Side-chain swaps in a nanobody against a bacterial RNA-binding protein

A lone lysine stands among the glutamates and hydrophobic side chains of a mostly helical site on the target, a bacterial RNA-binding protein. The binder is a nanobody. Every structure and binding outcome here is computed, and nothing is measured.

Target sequence: MSKRHKDHQKIGDVLASFVQNSKLEKGLDNVRVERAWRECMGNGVQNYTNSLKLHNRTLYVSLSSSVLRQELSYGKDKIIAIINEELGKELVAKLILR

Starting nanobody: EVQLVESGGGLVQAGGSLRLSCAASGFLTIILPVDWYRQAPGKQRVVVASIRTTTSITYSNSVKGRFTISRDNAKNTVYLQMNSLKPEDTAVYYCAAKVLLLDSWEEYAYWGQGTQVTVSS

Predicted complex (target, then binder):
Amino acid sequence: MSKRHKDHQKIGDVLASFVQNSKLEKGLDNVRVERAWRECMGNGVQNYTNSLKLHNRTLYVSLSSSVLRQELSYGKDKIIAIINEELGKELVAKLILR
Amino acid sequence: EVQLVESGGGLVQAGGSLRLSCAASGFLTIILPVDWYRQAPGKQRVVVASIRTTTSITYSNSVKGRFTISRDNAKNTVYLQMNSLKPEDTAVYYCAAKVLLLDSWEEYAYWGQGTQVTVSS
């Protein structure tokens, strides 16, 4: 058994087409994005982050502070770049702050 | 405004362990790449460990396997865990980091003041 489920050279291409593996990958990506947010956006931002959701390469972040939401809106592209670098792949194409 | 503060240095016997900390002060900041350097008496300052992301970490050959760099997001702090210390590890250790300020979206490079590590035989 495989174990750890990300060794995907040839076999991964075939398995990635299965609906079940696709659901597992999306679930892991959501966990990884949430972790990346915590690793990248220091304590001050995290204290006001209610939830995150990655859907169709759009990262939705619910924030409990309108002032923080406004400040972060000026740097969306930098946030995206920082998060994707932490992830090691381009999972996030767009950031929605709500 | 932003300061990097190292701590955790001291005197330790060979074979012992120390954990260095590098904490960024200030408001809404993100610590980006962090390097730990060391400078032994009479020698040039050299990098010993770097963290760019939690999966992009490098070590010099002289410390690989003995030192571990890590990040604690809850404390805005980067650590250097130093195990199996040798007298050759005696040096002043510095953290150097890029810090992104979220209220201006500008990056600045900062150096800490240094912390002394002395390993006795």

Numbering runs sequentially along each chain and follows no antibody scheme. At the start, CDR1 lays L28 against target G44 and L68, I30 against target M41, and L32 against target I82. CDR2 faces target E39, E85 and E86, and W105 in CDR3 lies beside the target's lysine, K78. All swaps are in the binder, and each mutant is built on and compared with the template, meaning the best design so far.

L28I changes the CDR1 leucine that rests on target G44 and L68. The mutant is classed as affinity-reducing in prediction. It has no reliable pose, so contacts cannot explain the loss, though branching closer to the backbone may fit poorly here.

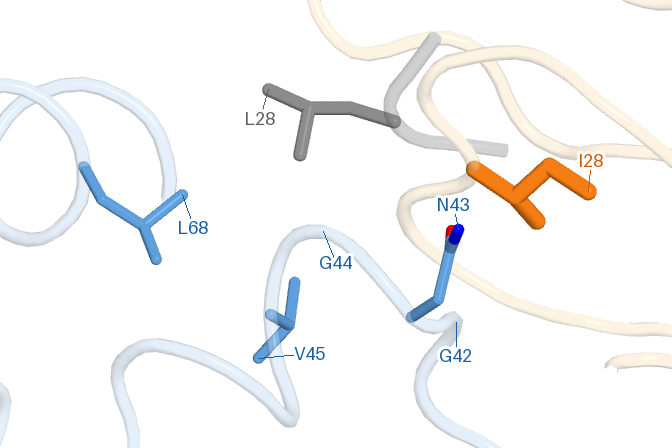
L28I near target G42, N43, G44, V45 and L68, with the old side chain gray, the new one orange and target residues blue. Only one of the repeated predictions is pictured each time, with dashes for its possible hydrogen bonds; the discussion ignores those that don't recur across predictions.

P33E replaces a CDR1 proline that has no consistent target contact. My read of the prediction is a probable gain in affinity, and P33E enters the template. E33 finds no partner either, while binder L28 and T54 lose their packing against target G44 and E86, respectively. The contacts do not explain the gain; removing proline's backbone constraint may help the loop settle.

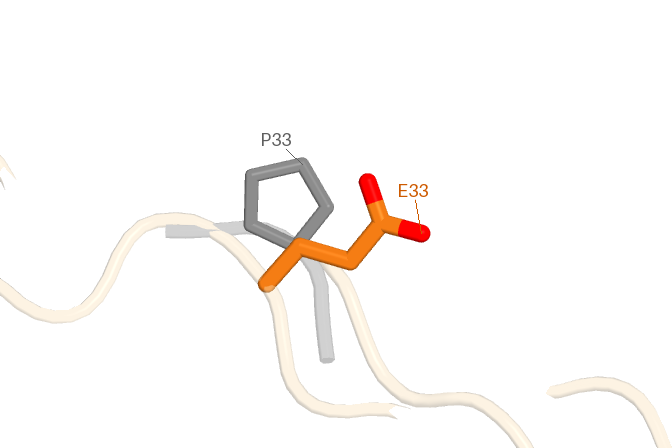
P33E, with no target residue near enough to draw.

T54G removes a CDR2 side chain that hydrogen-bonds to target E86. With it in place, the target is predicted to be engaged less well than by the template. G54 bonds to E86 through its backbone, which probably cannot make up for a hydroxyl facing the carboxylate.

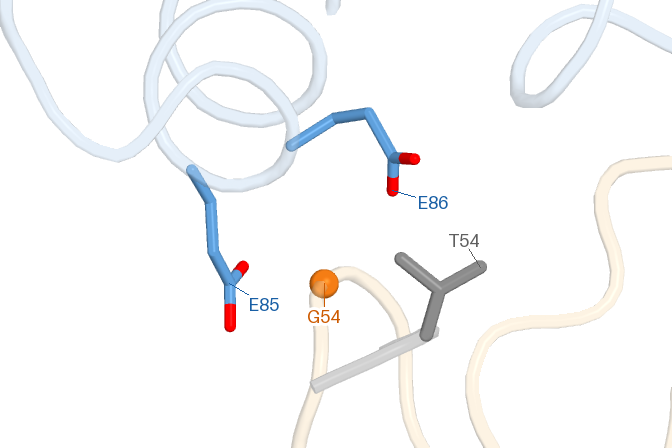
T54G beside target E85 and E86, with the old binder laid onto the new pose.

T53V/L102F/E107M alters CDR2 and CDR3. T53 lies against target E85 and E86, L102 grazes target M41, V45, E71 and L72, and E107 has no regular partner. For modelled binding, the set is strongly detrimental. V53 moves to target C40, F102 presses on target V45, L68 and L72, and M107 stays free. Binder L28 and T54 gain packing, but T54 loses its hydrogen bond to target E86. The added bulk may displace CDR2, though no single swap can be blamed.

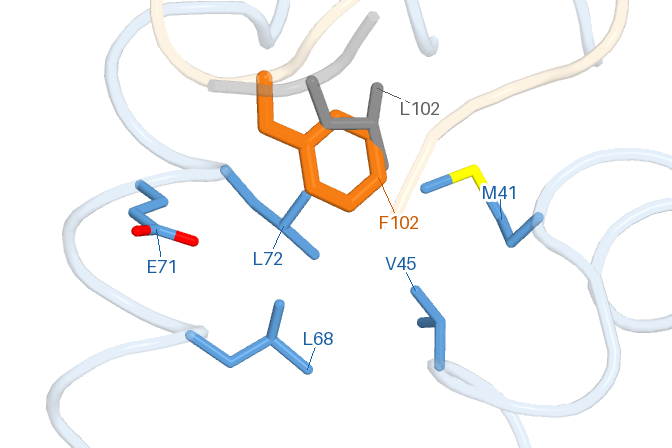
L102F among target M41, V45, L68, E71 and L72.

I30M changes the CDR1 isoleucine nestled against target C40, M41 and I82. The predicted interface is likely far worse than the template's. M30 reaches the same residues, and binder L100 and L102 even gain packing on target K78 and L72, so the contacts leave the drop unexplained. A compact, branched side chain may fit here better than a long, flexible one.

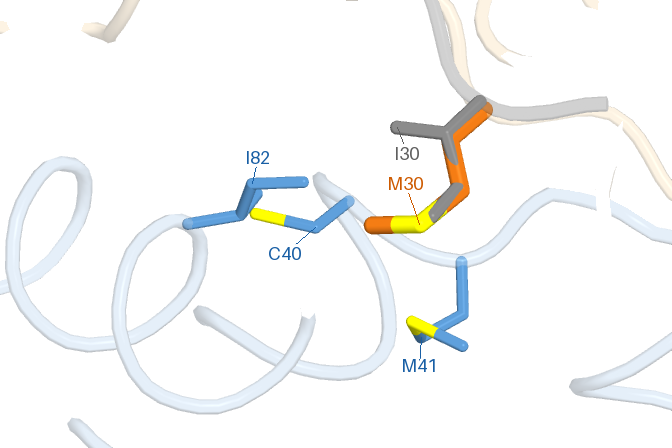
I30M against target C40, M41 and I82.

T29S/T54S/A109K involves all three loops. T29 brushes target M41 and G42, T54 hydrogen-bonds to target E86, and A109 makes no lasting contact. The computed classification is affinity-neutral, and the template stays. S29 and S54 only skim M41 and E86, respectively, and K109 finds no partner. Serine's hydroxyl may partly stand in at 54, but the bond is not retained and the other swaps blur the reading.

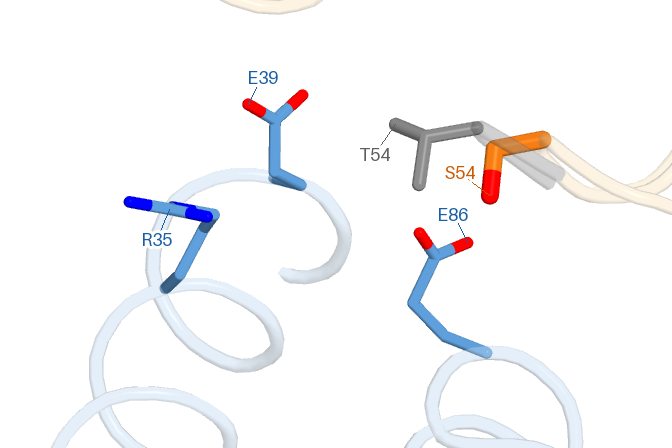
T54S near target R35, E39 and E86.

L28Y/L100V/D103R changes residues in light contact: L28 with target G44, V45 and L68, and, in CDR3, L100 with target K78 and I82 and D103 with target E71. I read the model as showing a probable loss in affinity. Y28 leans on L68, while V100 and R103 remain marginal. Binder E107 gains a salt bridge to target K78, but W105 loses its backbone hydrogen bond to that lysine. This may be a poor trade, and its source is not isolated.

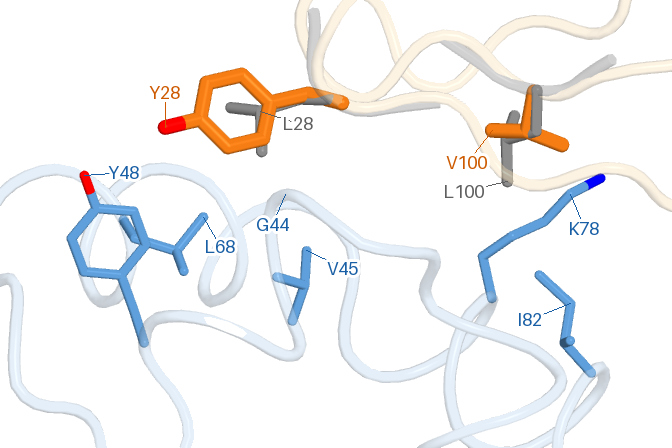
L28Y and L100V with target G44, V45, Y48, L68, K78 and I82.

I30E puts an acid where isoleucine meets target C40, M41 and I82. With this swap, the target is expected to be held far more weakly than by the template. No trustworthy pose emerges. Burying a charge in a nonpolar patch is probably costly, and together with I30M this suggests that both shape and hydrophobicity matter.

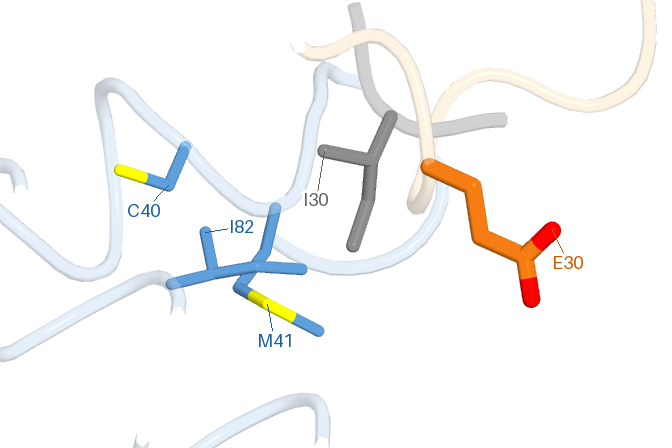
I30E laid onto the earlier design's pose, beside target C40, M41 and I82.

W105Y changes the CDR3 tryptophan that covers target L72, Y74, G75, K78 and I79. It also hydrogen-bonds to the backbone of target E71 and, through its own backbone, to K78. As far as predicted binding goes, the swap is detrimental. Y105 keeps the E71 bond and the contacts with Y74 and G75 but gives up the rest, while binder L100 settles against K78. A single ring seems too small for the surface that the indole spans.

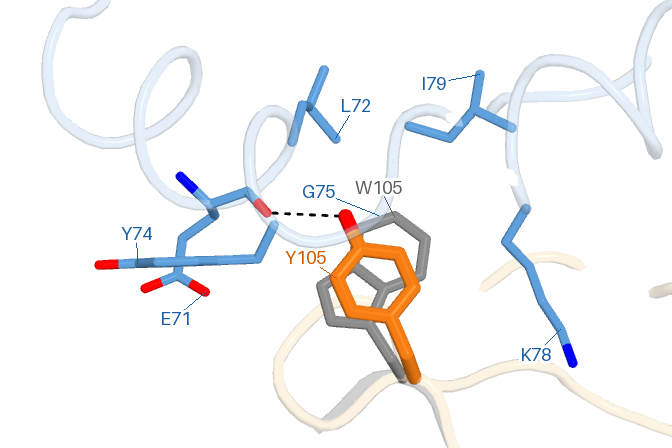
W105Y with target E71, L72, Y74, G75, K78 and I79.

T53G/S56R/L102V alters CDR2 and CDR3. T53 rests on target E85 and E86, S56 has no stable contact, and L102 lightly meets target M41, V45, E71 and L72. The modelled interface is likely better than the template's, and all three swaps carry forward. R56 forms a salt bridge with E85, while G53 and V102 make only faint contact. Binder T54 regains packing and a backbone hydrogen bond with E86, and binder L28 returns to target G44. Arginine plausibly suits this acidic patch, and glycine may let T54 seat, but the credit belongs to the set.

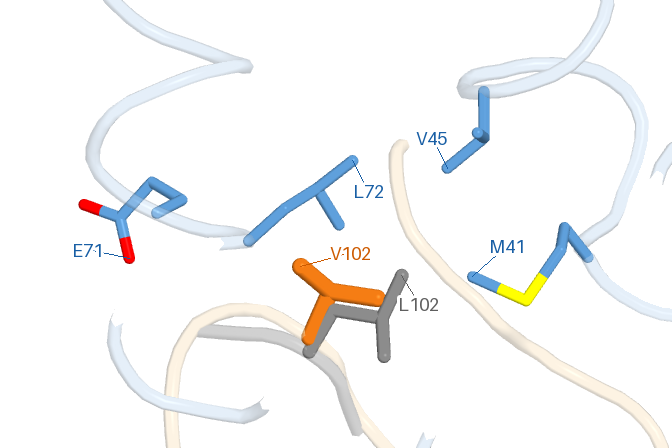
L102V near target M41, V45, E71 and L72.

V99A trims a CDR3 residue with no persistent target contact. The prediction classes this mutant as affinity-enhancing, and it becomes the template. A99 has no such contact either, so the interface offers no explanation. An effect on the loop's own shape is possible.

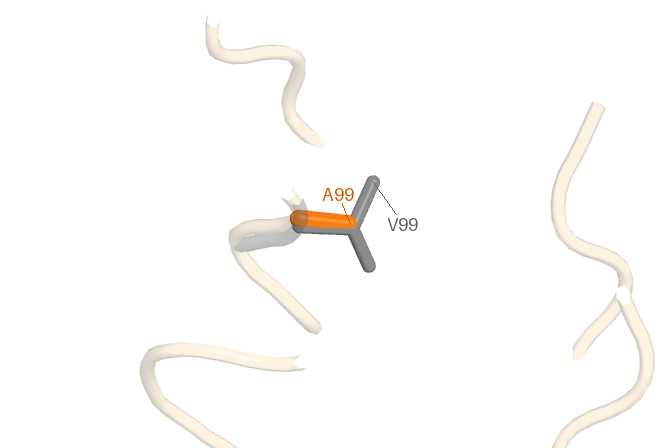
V99A, with no target residue within drawing distance.

W105E replaces the tryptophan lying across target L72, Y74, G75, K78 and I79 and bonded to the target's E71 backbone. My read is a large probable loss in predicted affinity. The mutant cannot be placed with confidence. Glutamate could in principle pair with K78, but, as with W105Y, the missing ring surface seems to matter most.

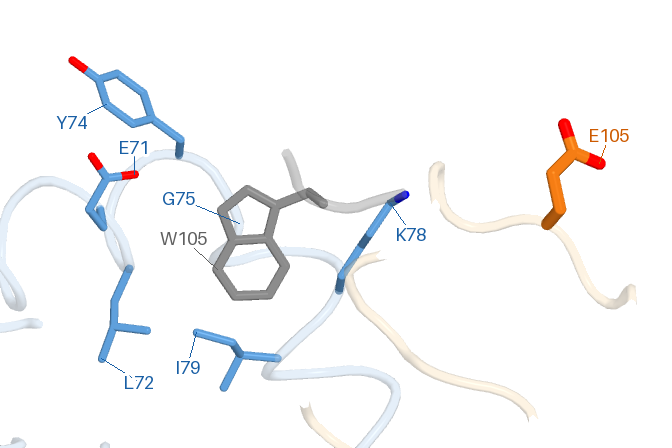
W105E laid onto the earlier design's pose, with target E71, L72, Y74, G75, K78 and I79.

T29P changes a CDR1 residue that just reaches target M41 and G42. With it in place, modelled engagement is far poorer than the template's. P29 loses even those light contacts. Since serine passes here within a neutral set, proline probably distorts the backbone between binder L28 and I30.

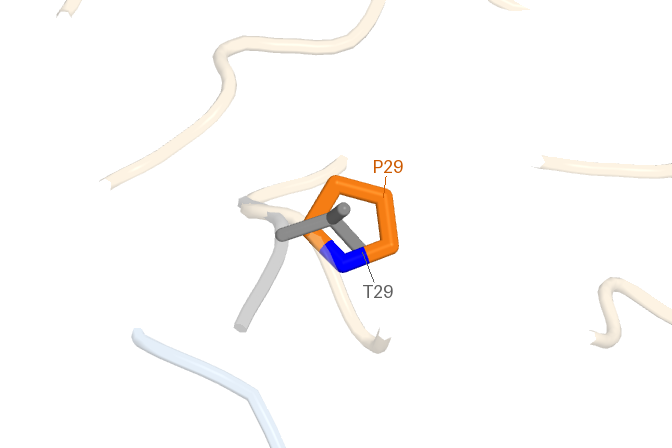
T29P, with no target residue close enough to show.

L100Q makes a polar residue of the CDR3 leucine that now lies against target K78. For computed binding, it is detrimental. Q100 only grazes the lysine. Leucine probably makes better use of the hydrocarbon stem below the lysine's charged tip.

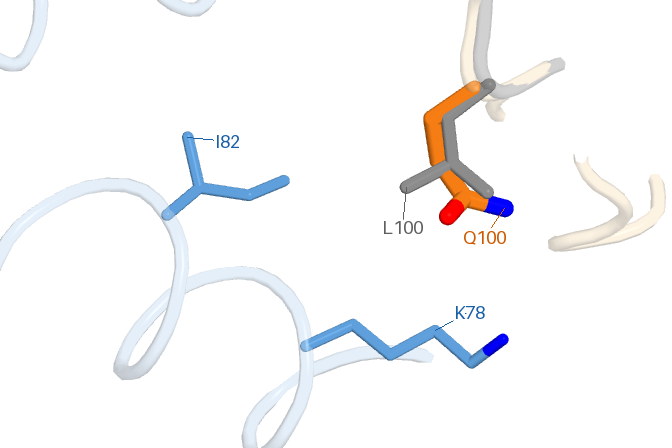
L100Q beside target K78 and I82.

L28I/T54G/D103S spans the three loops. L28 sits on target G44 and L68, T54 contacts target E39 and hydrogen-bonds to target E86, and D103 skims target E71. The predicted interface likely falls far below the template's. I28 merely brushes target V45, G54 keeps only its backbone bond to E86, and S103 is out of reach. Binder V102 gains packing, but I30, R52 and L100 lose theirs on target I82, E85 and K78, respectively. L28I and T54G are each unfavorable alone on earlier templates, so their costs may add up; the share of D103S is unknown.

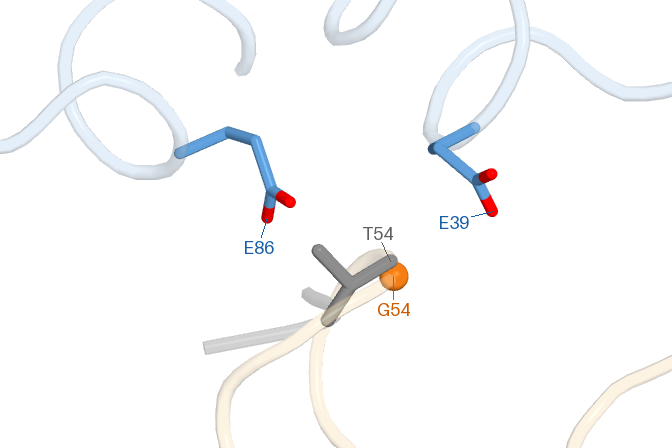
T54G within the triple mutant, near target E39 and E86.

T54G returns alone, now next to G53, where the threonine contacts target E39 and holds target E86 by both side chain and backbone. The mutant is classed as affinity-reducing in the model. Only the backbone bond survives, and binder framework residue N73 loses its bond to the E39 backbone, although binder F27 gains contact with target Y48. The same result on two templates suggests that the threonine side chain itself contributes.

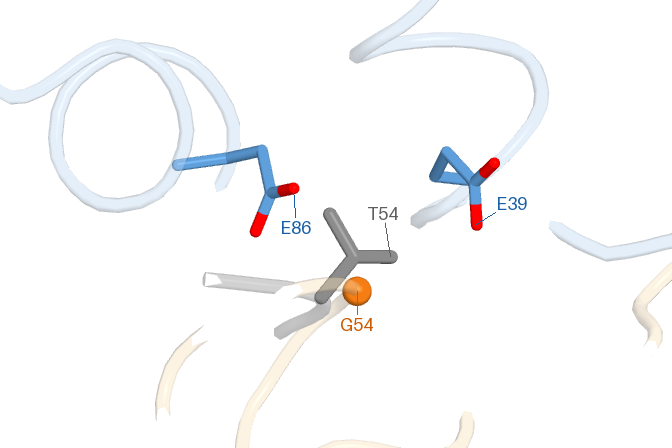
T54G as a single swap, with target E39 and E86.

T55G strips a CDR2 side chain in slight contact with target E86. I read the prediction as a probable steep loss in affinity. G55 has no lasting contact, binder R52 loses packing on target E85, and binder N73 loses packing and a hydrogen bond at target E39. Binder R71 gains a salt bridge to E39, and V102 gains contact with target L72. A further glycine may leave CDR2 too loose to position its neighbors.

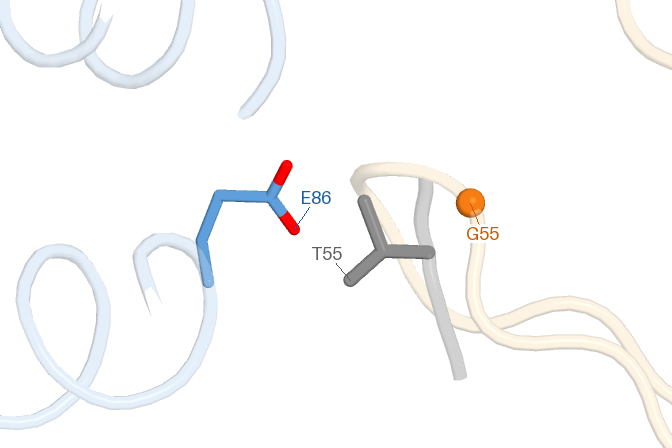
T55G near target E86.

The best design overall is P33E/T53G/S56R/V99A/L102V. It is predicted to bind far better than the start, and its interface is modelled with confidence.

Final nanobody: EVQLVESGGGLVQAGGSLRLSCAASGFLTIILEVDWYRQAPGKQRVVVASIRGTTRITYSNSVKGRFTISRDNAKNTVYLQMNSLKPEDTAVYYCAAKALLVDSWEEYAYWGQGTQVTVSS

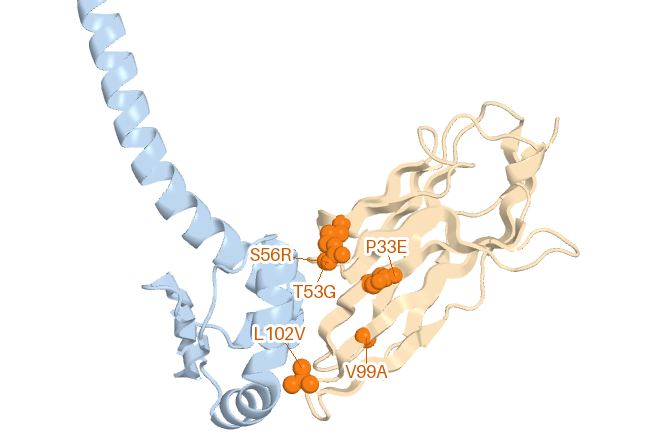
The whole final complex, with the target pale blue, the binder pale orange and side chains that differ from the start as orange spheres.

The predictions favor closely fitted hydrophobic contacts next to a polar grip on the target's glutamates. On the hydrophobic side, that means a broad tryptophan at binder 105 along target L72 to I79, a compact isoleucine at 30 against target M41 and I82, leucine at 28 against target G44 and L68, and leucine at 100 along target K78. On the polar side, it means threonine at binder 54 bonded to target E86 and arginines at 52 and 56 paired with target E85. Binder N73 at target E39 and L32 at target I82 complete the interface. Like R52, these two are never varied, and R56 is tested only together with G53 and V102.

The predictions also favor binder E33 and A99, possibly through loop shape, as neither holds a target contact. They argue against acids at 30 or 105, methionine at 30, a smaller ring at 105, isoleucine at 28, glutamine at 100, proline at 29, and glycine at 54 or 55. New contacts alone are a poor guide, since several mutants gain some and are still predicted to bind more weakly.